# Designing a minibinder for lumazine synthase

The target is 6,7-dimethyl-8-ribityllumazine synthase from a Patescibacteria bacterium.

Target sequence: MVRIYQGKAKGYGVKVGLVVARFNEPITYTLLAEAQKALLKQGVEDEDIIIAFVPGALEIPQAILKMMRHHELDTVIALGAVIKGETAHFEHVAREACRGITIITTTLETPIINGILTTYDSDQAITRAVDDKKGEEFALAALEMVDLYKEM

Starting binder: MRKKTFREYLEELVDEIEPAFRRALARGASDAEIFAAFRRVVDRVYERQLRENPGEEPPPLLLYLHRRR

Predicted structure:
Amino acid sequence: MVRIYQGKAKGYGVKVGLVVARFNEPITYTLLAEAQKALLKQGVEDEDIIIAFVPGALEIPQAILKMMRHHELDTVIALGAVIKGETAHFEHVAREACRGITIITTTLETPIINGILTTYDSDQAITRAVDDKKGEEFALAALEMVDLYKEM
Amino acid sequence: MRKKTFREYLEELVDEIEPAFRRALARGASDAEIFAAFRRVVDRVYERQLRENPGEEPPPLLLYLHRRR
Repeated sequence: MVRIYQGKAKGYGVKVGLVVARFNEPITYTLLAEAQKALLKQGVEDEDIIIAFVPGALEIPQAILKMMRHHELDTVIALGAVIKGETAHFEHVAREACRGITIITTTLETPIINGILTTYDSDQAITRAVDDKKGEEFALAALEMVDLYKEM
Repeated sequence: MRKKTFREYLEELVDEIEPAFRRALARGASDAEIFAAFRRVVDRVYERQLRENPGEEPPPLLLYLHRRR
């Protein structure tokens, strides 16, 4: 018989880490405010949220590992924004940051939500952060994954 | 007249960011002008929190966002 698992976005008792890139801070801080608001609304306690700010997206994977080594966390949410410049540098930054997060998620059993936005301009980044409420979406996804892992 | 919680100030920050960004985009704002618009929203919510809670330490996240220049 098929077994079906699906988590719910429940925040009670959940300990959350947030690793936030400062580069493109109007975008990433908007994501952070939305995520934190959503976590609190779902029942996560203020004292169960840990936030680390890093210079840019490339520093996110190492900060996740450091945070998890020193804190008991049920999930970590990465928040970043990589916006196209005049060169291909932004594509390399986005690729390496996301690769680093993927490696962590295949190595650890703690859900890590990749909330690094990669866009071609600031208008797209603002649309994702503000209109699409991606910070809220990332927070709800994190709680869903925590609940899913508990059920499995 | 009850005291707002930290979550309620976060809600105000989120709610005020959207129209500020939309106004900036409608003007064709540069990235620097978008940054300035965001900073004005942060400063406004921070100052409101100070006025409404005289003598109290501001929430750590609001203080951090306000001081980050």

Every structure and every change in binding described here comes from prediction, not from measurement.

## Helices 1 and 2 of the binder

What does E18T+L25V do to the starting binder?

It brings a large predicted gain and becomes the working design. In helix 1, Thr18 replaces a salt bridge to the target's Lys133 with a hydrogen bond and removes a negative charge near its Asp131. Val25 keeps leucine's contacts. Relief of charge repulsion is a plausible cause, though neither mutation is tested alone.

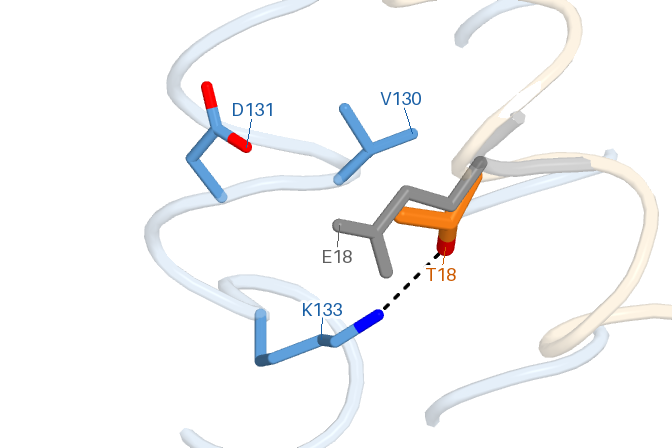
E18T beside target Val130, Asp131 and Lys133, with the old side chain gray, the new one orange and target residues blue. In every panel, a dashed line is a polar contact in that particular model; only those that persist from model to model count as bonds in the text.

How does V25K+F35H fare?

This candidate is predicted to stabilize the complex, and both mutations are kept. Lys25 still lies against the target's Asp123 and Ile126, adding a hydrogen bond to Thr127 and a salt bridge to Asp131. In helix 2, His35 retains phenylalanine's packing and hydrogen-bonds to target Glu25. Both seem suited to these acidic surroundings.

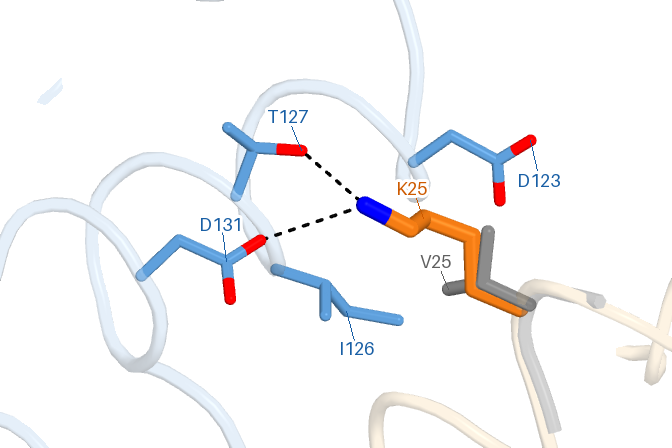
V25K with target Asp123, Ile126, Thr127 and Asp131.

What about R7Q+L10M, early in helix 1?

The result is a large predicted loss. Gln7 touches target Leu40 but gives up Lys41, while Met10 keeps target Ala33 and loses Gln36 and Lys37. Thinner packing along this target helix probably accounts for it.

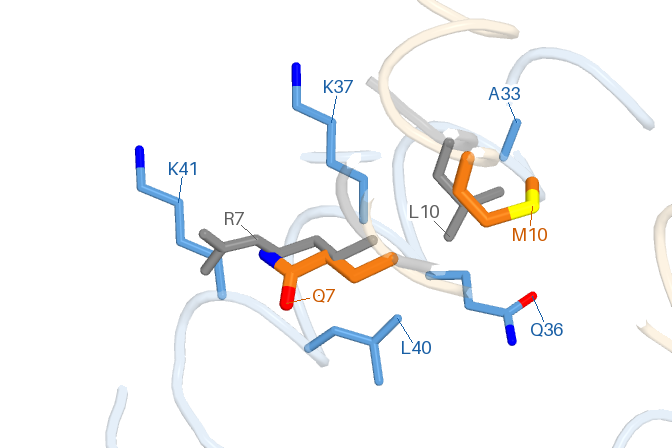
R7Q+L10M facing target Ala33, Gln36, Lys37, Leu40 and Lys41.

And R7E+D31Y?

The pair is predicted to destabilize the complex. Despite its complementary charge, Glu7 also loses target Lys41. In helix 2, Tyr31 exchanges aspartate's hydrogen bond to target Ser122 for contact with Asn24 and Pro26. Either change could be responsible.

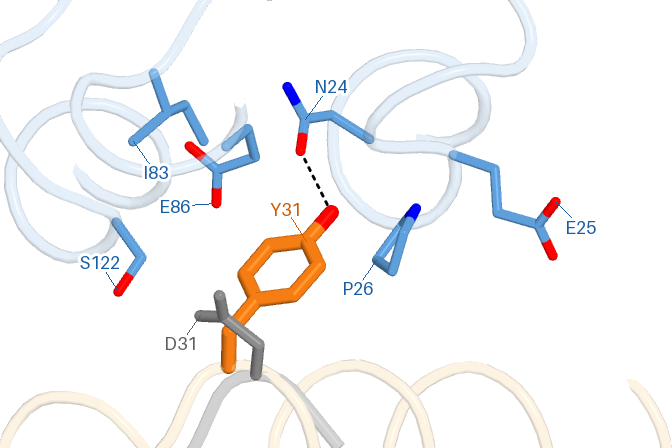
D31Y near target Asn24, Pro26 and Ser122.

## Around the target's Pro26 and Tyr29

What happens with L13S in helix 1?

A large predicted loss follows. Leu13 only grazes target Ala33, whereas Ser13 hydrogen-bonds to target Tyr29, but the binder's Phe6, Arg7 and Ile17 each lose a contact. Leucine favors helices more than serine does and may hold this one in position.

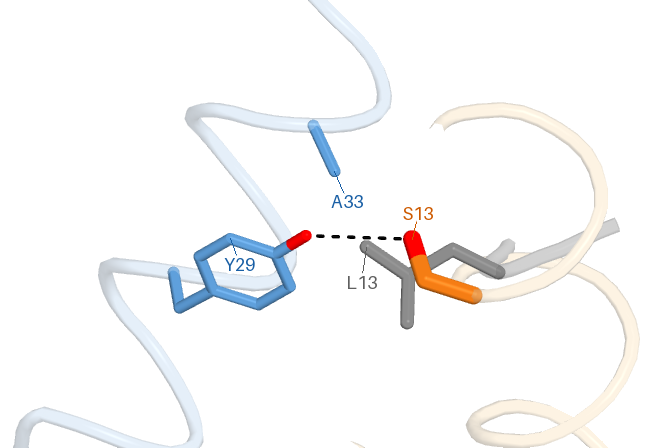
L13S with target Tyr29 and Ala33.

Where does F21W+R68E lead?

It is predicted to destabilize the complex greatly. In the working design, Phe21 nestles against target Pro26, Ile126 and Val130, and Arg68, in the binder's tail, pairs with target Glu25. The candidate cannot be placed reliably, so crowding by tryptophan and repulsion between glutamates remain guesses.

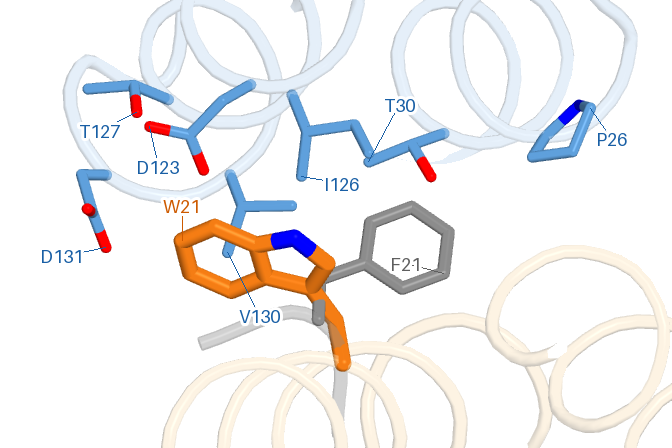
F21W among target Pro26, Ile126 and Val130.

What comes of H35R+L61N, in helices 2 and 3?

The predicted loss is large. Arg35 abandons histidine's contacts with target Glu25 and Pro26 and scarcely reaches Glu86. Polar Asn61 leaves the target's hydrophobic Leu32 for Tyr29 and Phe53. The binder shifts, suggesting that the new side chains fit the original arrangement poorly.

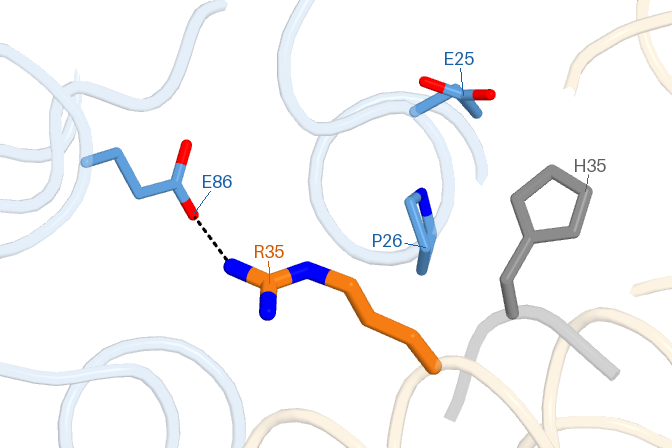
H35R with target Glu25, Pro26 and Glu86.

How does D31S+Y64F compare with the working design?

It gives a predicted loss. Ser31 drops the hydrogen bond to target Ser122. In helix 3, Phe64 keeps tyrosine's contacts with target Tyr29 and Phe53, but the binder's Arg68 loses its salt bridge. Both replacements of Asp31 forfeit the same bond, hinting that it matters, although neither comes alone.

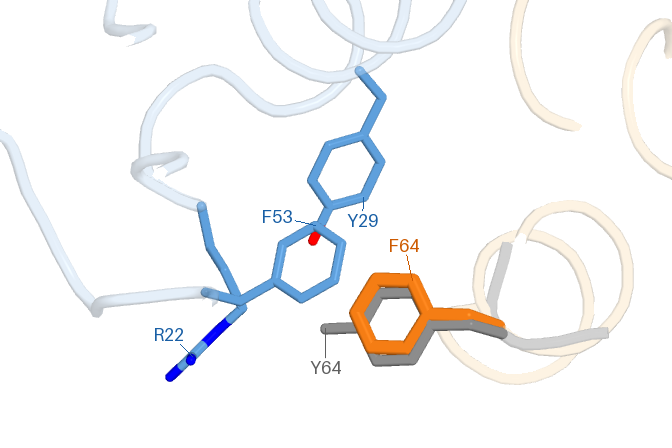
Y64F beside target Arg22, Tyr29 and Phe53.

What is the effect of I17E+I34K?

These mutations are predicted to destabilize the complex severely. The isoleucines rest on target Thr30 and Ile126, respectively. Glu17 instead hydrogen-bonds to Thr30, and Lys34 bonds to target Ser122 and Asp123. The binder moves and its Phe6 loses contact, so the polar bonds apparently cannot replace hydrophobic packing.

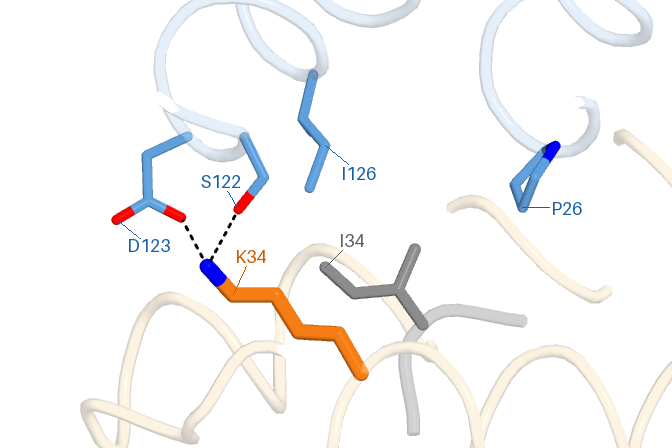
I34K with target Ser122, Asp123 and Ile126.

What does R7Y+F21M bring?

Predicted binding is essentially unchanged, and the working design stays. Tyr7 keeps target Leu40 and Lys41 and adds Lys37, while Met21 retains only Val130 of phenylalanine's target partners. Added packing at one site may offset reduced packing at the other.

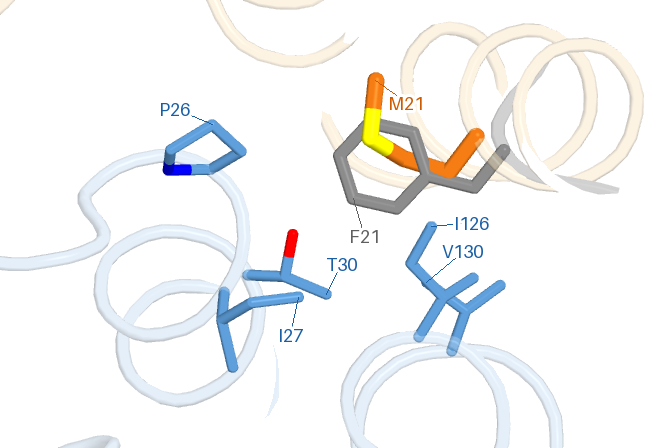
F21M near target Pro26, Ile126 and Val130.

How does L65R, in helix 3, turn out?

It yields a predicted gain and joins the working design. Leu65 touches target Tyr29, whereas Arg65 has no lasting target contact. The benefit may be indirect: the binder's Tyr64 leaves target Phe53 to lie against Leu32 and hydrogen-bond to its backbone, and binder Ile34 gains target Pro26.

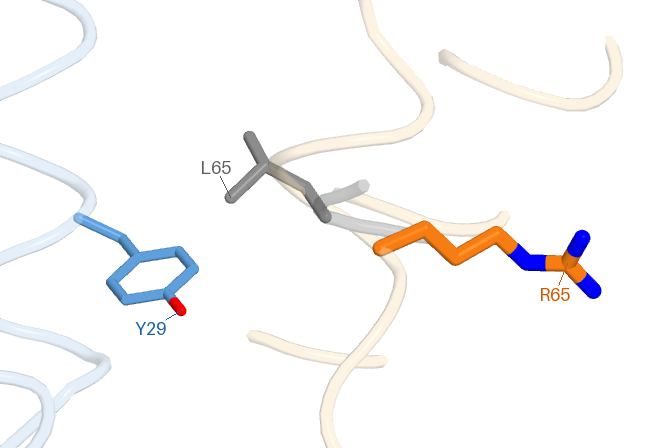
L65R beside target Tyr29.

## Helix 1 opposite the target's Val130

What follows from T18Y+P19A?

The candidate is predicted to destabilize the complex. The bulkier Tyr18 hydrogen-bonds to target Glu34 instead of Lys133, and neither residue at position 19 engages the target steadily. Contacts lost elsewhere, including the bond from binder Tyr64 to target Leu32, may outweigh tyrosine's extra packing.

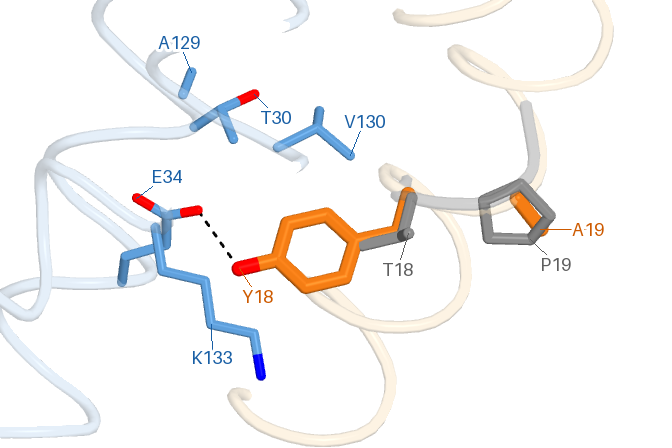
T18Y+P19A with target Glu34, Val130 and Lys133.

What if the pairing is T18Y+F21L?

This also produces a predicted loss. Tyr18 again bonds to target Glu34, while Leu21 reaches target Val130 but neither Pro26 nor Ile126. The binder's Ile34 loses Ile126 too, which probably leaves this hydrophobic patch less well covered.

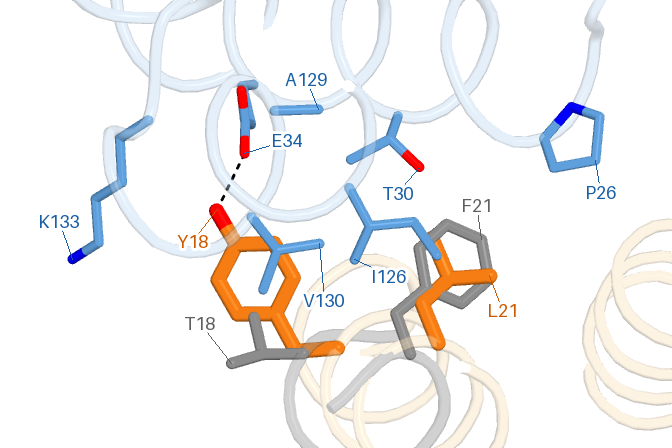
T18Y+F21L with target Pro26, Glu34, Ile126 and Val130.

And F21L by itself?

It too is predicted to destabilize the complex. Leucine again misses target Pro26 and Ile126, and binder Thr18 loses its hydrogen bond. Phenylalanine's ring seems to span this patch better than leucine or methionine, whose similar shortfall may have been masked by R7Y.

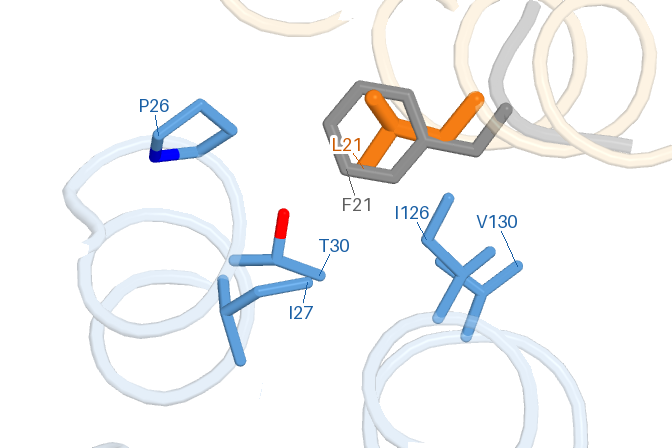
F21L facing target Pro26, Ile126 and Val130.

## The target's Gln36 region and the interface margins

What does P59A do in the loop before helix 3?

It causes a large predicted loss. Neither proline nor alanine holds a target contact, so direct interactions do not explain it. Proline's rigidity may position helix 3: without it, binder Tyr64 loses target Leu32, and binder Leu62 packs there instead.

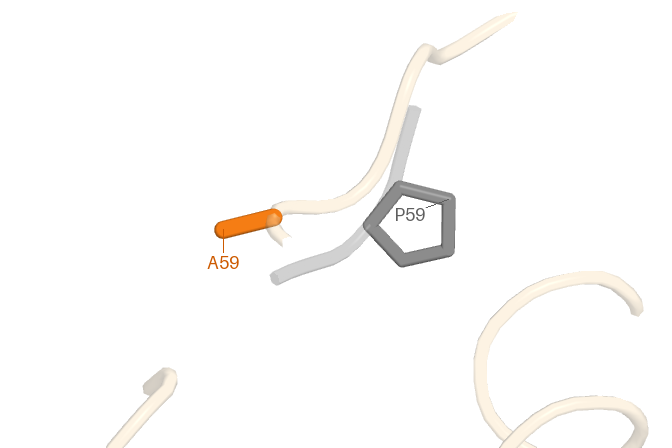
P59A, with no target residue near enough to draw.

How about L10Y+E11D in helix 1?

The pair is predicted to destabilize the complex sharply. Leu10 normally fits against target Ala33, Gln36 and Lys37, and Glu11 also touches Lys37. Tyrosine could be too bulky or aspartate too short, but no dependable structure emerges to settle it.

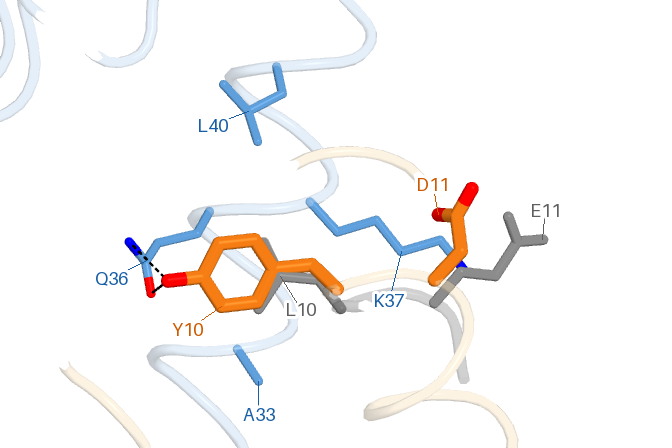
L10Y+E11D with target Ala33, Gln36, Lys37 and Leu40.

What results from P19A+R39Q?

The outcome is a predicted loss. Neither position, in helices 1 and 2 respectively, touches the target consistently before or after. Elsewhere, binder Lys3 gains a salt bridge to target Glu45 while binder Phe6, Arg7 and Lys25 shed contacts. The cause remains unclear.

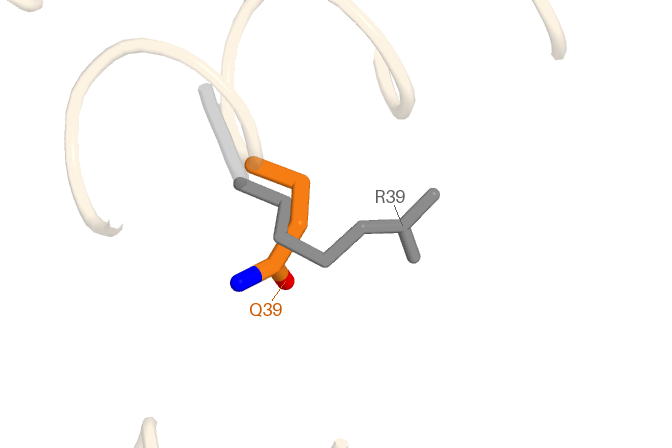
R39Q, with no target residue within drawing range.

How does the complex respond to F6Q+L63S?

There is a large predicted loss. In helix 1, Phe6 covers target Gln36 and Leu40, and in helix 3, Leu63 meets target Phe53. Their polar replacements keep none of these contacts and the binder shifts, plausibly for lack of hydrophobic anchoring.

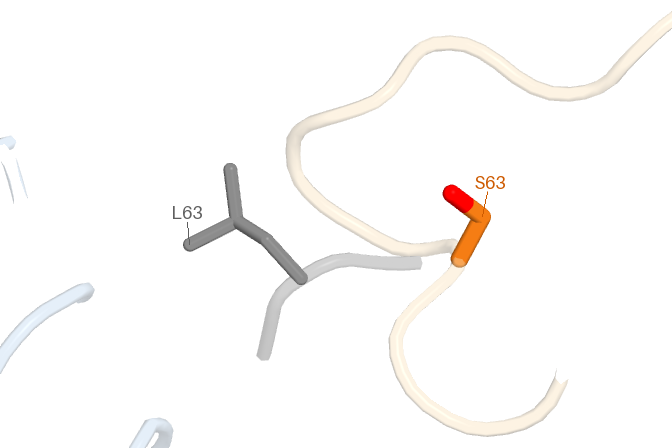
L63S, with the old binder overlaid on the new pose and no target residue close enough to show.

## The whole interface

The best design carries E18T+L25K+F35H+L65R, a large predicted gain over the start, and its interface is modelled with confidence.

Final binder: MRKKTFREYLEELVDEITPAFRRAKARGASDAEIHAAFRRVVDRVYERQLRENPGEEPPPLLLYRHRRR

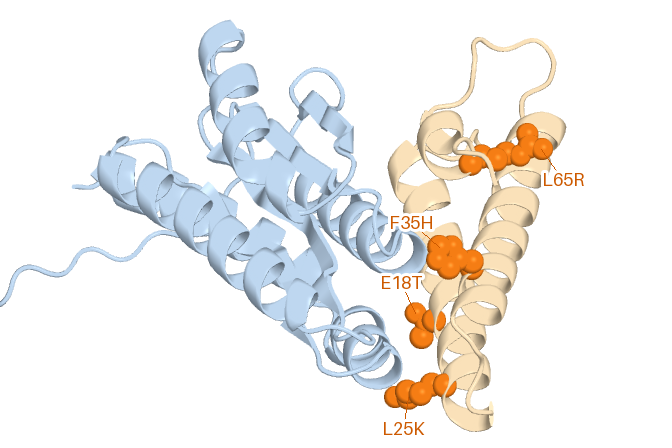
The final complex, with the target pale blue, the binder pale orange and side chains that differ from the start as orange spheres.

What does this target want from a binder?

The predictions favor hydrophobic packing in two main areas: binder Phe6 and Leu10 along the target helix from Ala33 to Leu40, and binder Phe21, Ile34 and Phe38 across target Pro26, Tyr29, Ile126 and Val130. In helix 3, Leu63 meets target Phe53, and Tyr64 supplies both packing and hydrogen bonds around target Leu32.

Near the target's Asp131, they favor a small, neutral side chain at binder position 18 and lysine at 25. The binder's Asp31 hydrogen-bonds to target Ser122, and position 7 appears to need enough reach to touch target Lys41.

They disfavor polar replacements for the packing residues, leucine at 21, and the mutations L13S and P59A, which alter residues that hardly meet the target. Because most mutations come in pairs, the evidence for individual side chains is firmest at binder positions 13, 21, 59 and 65.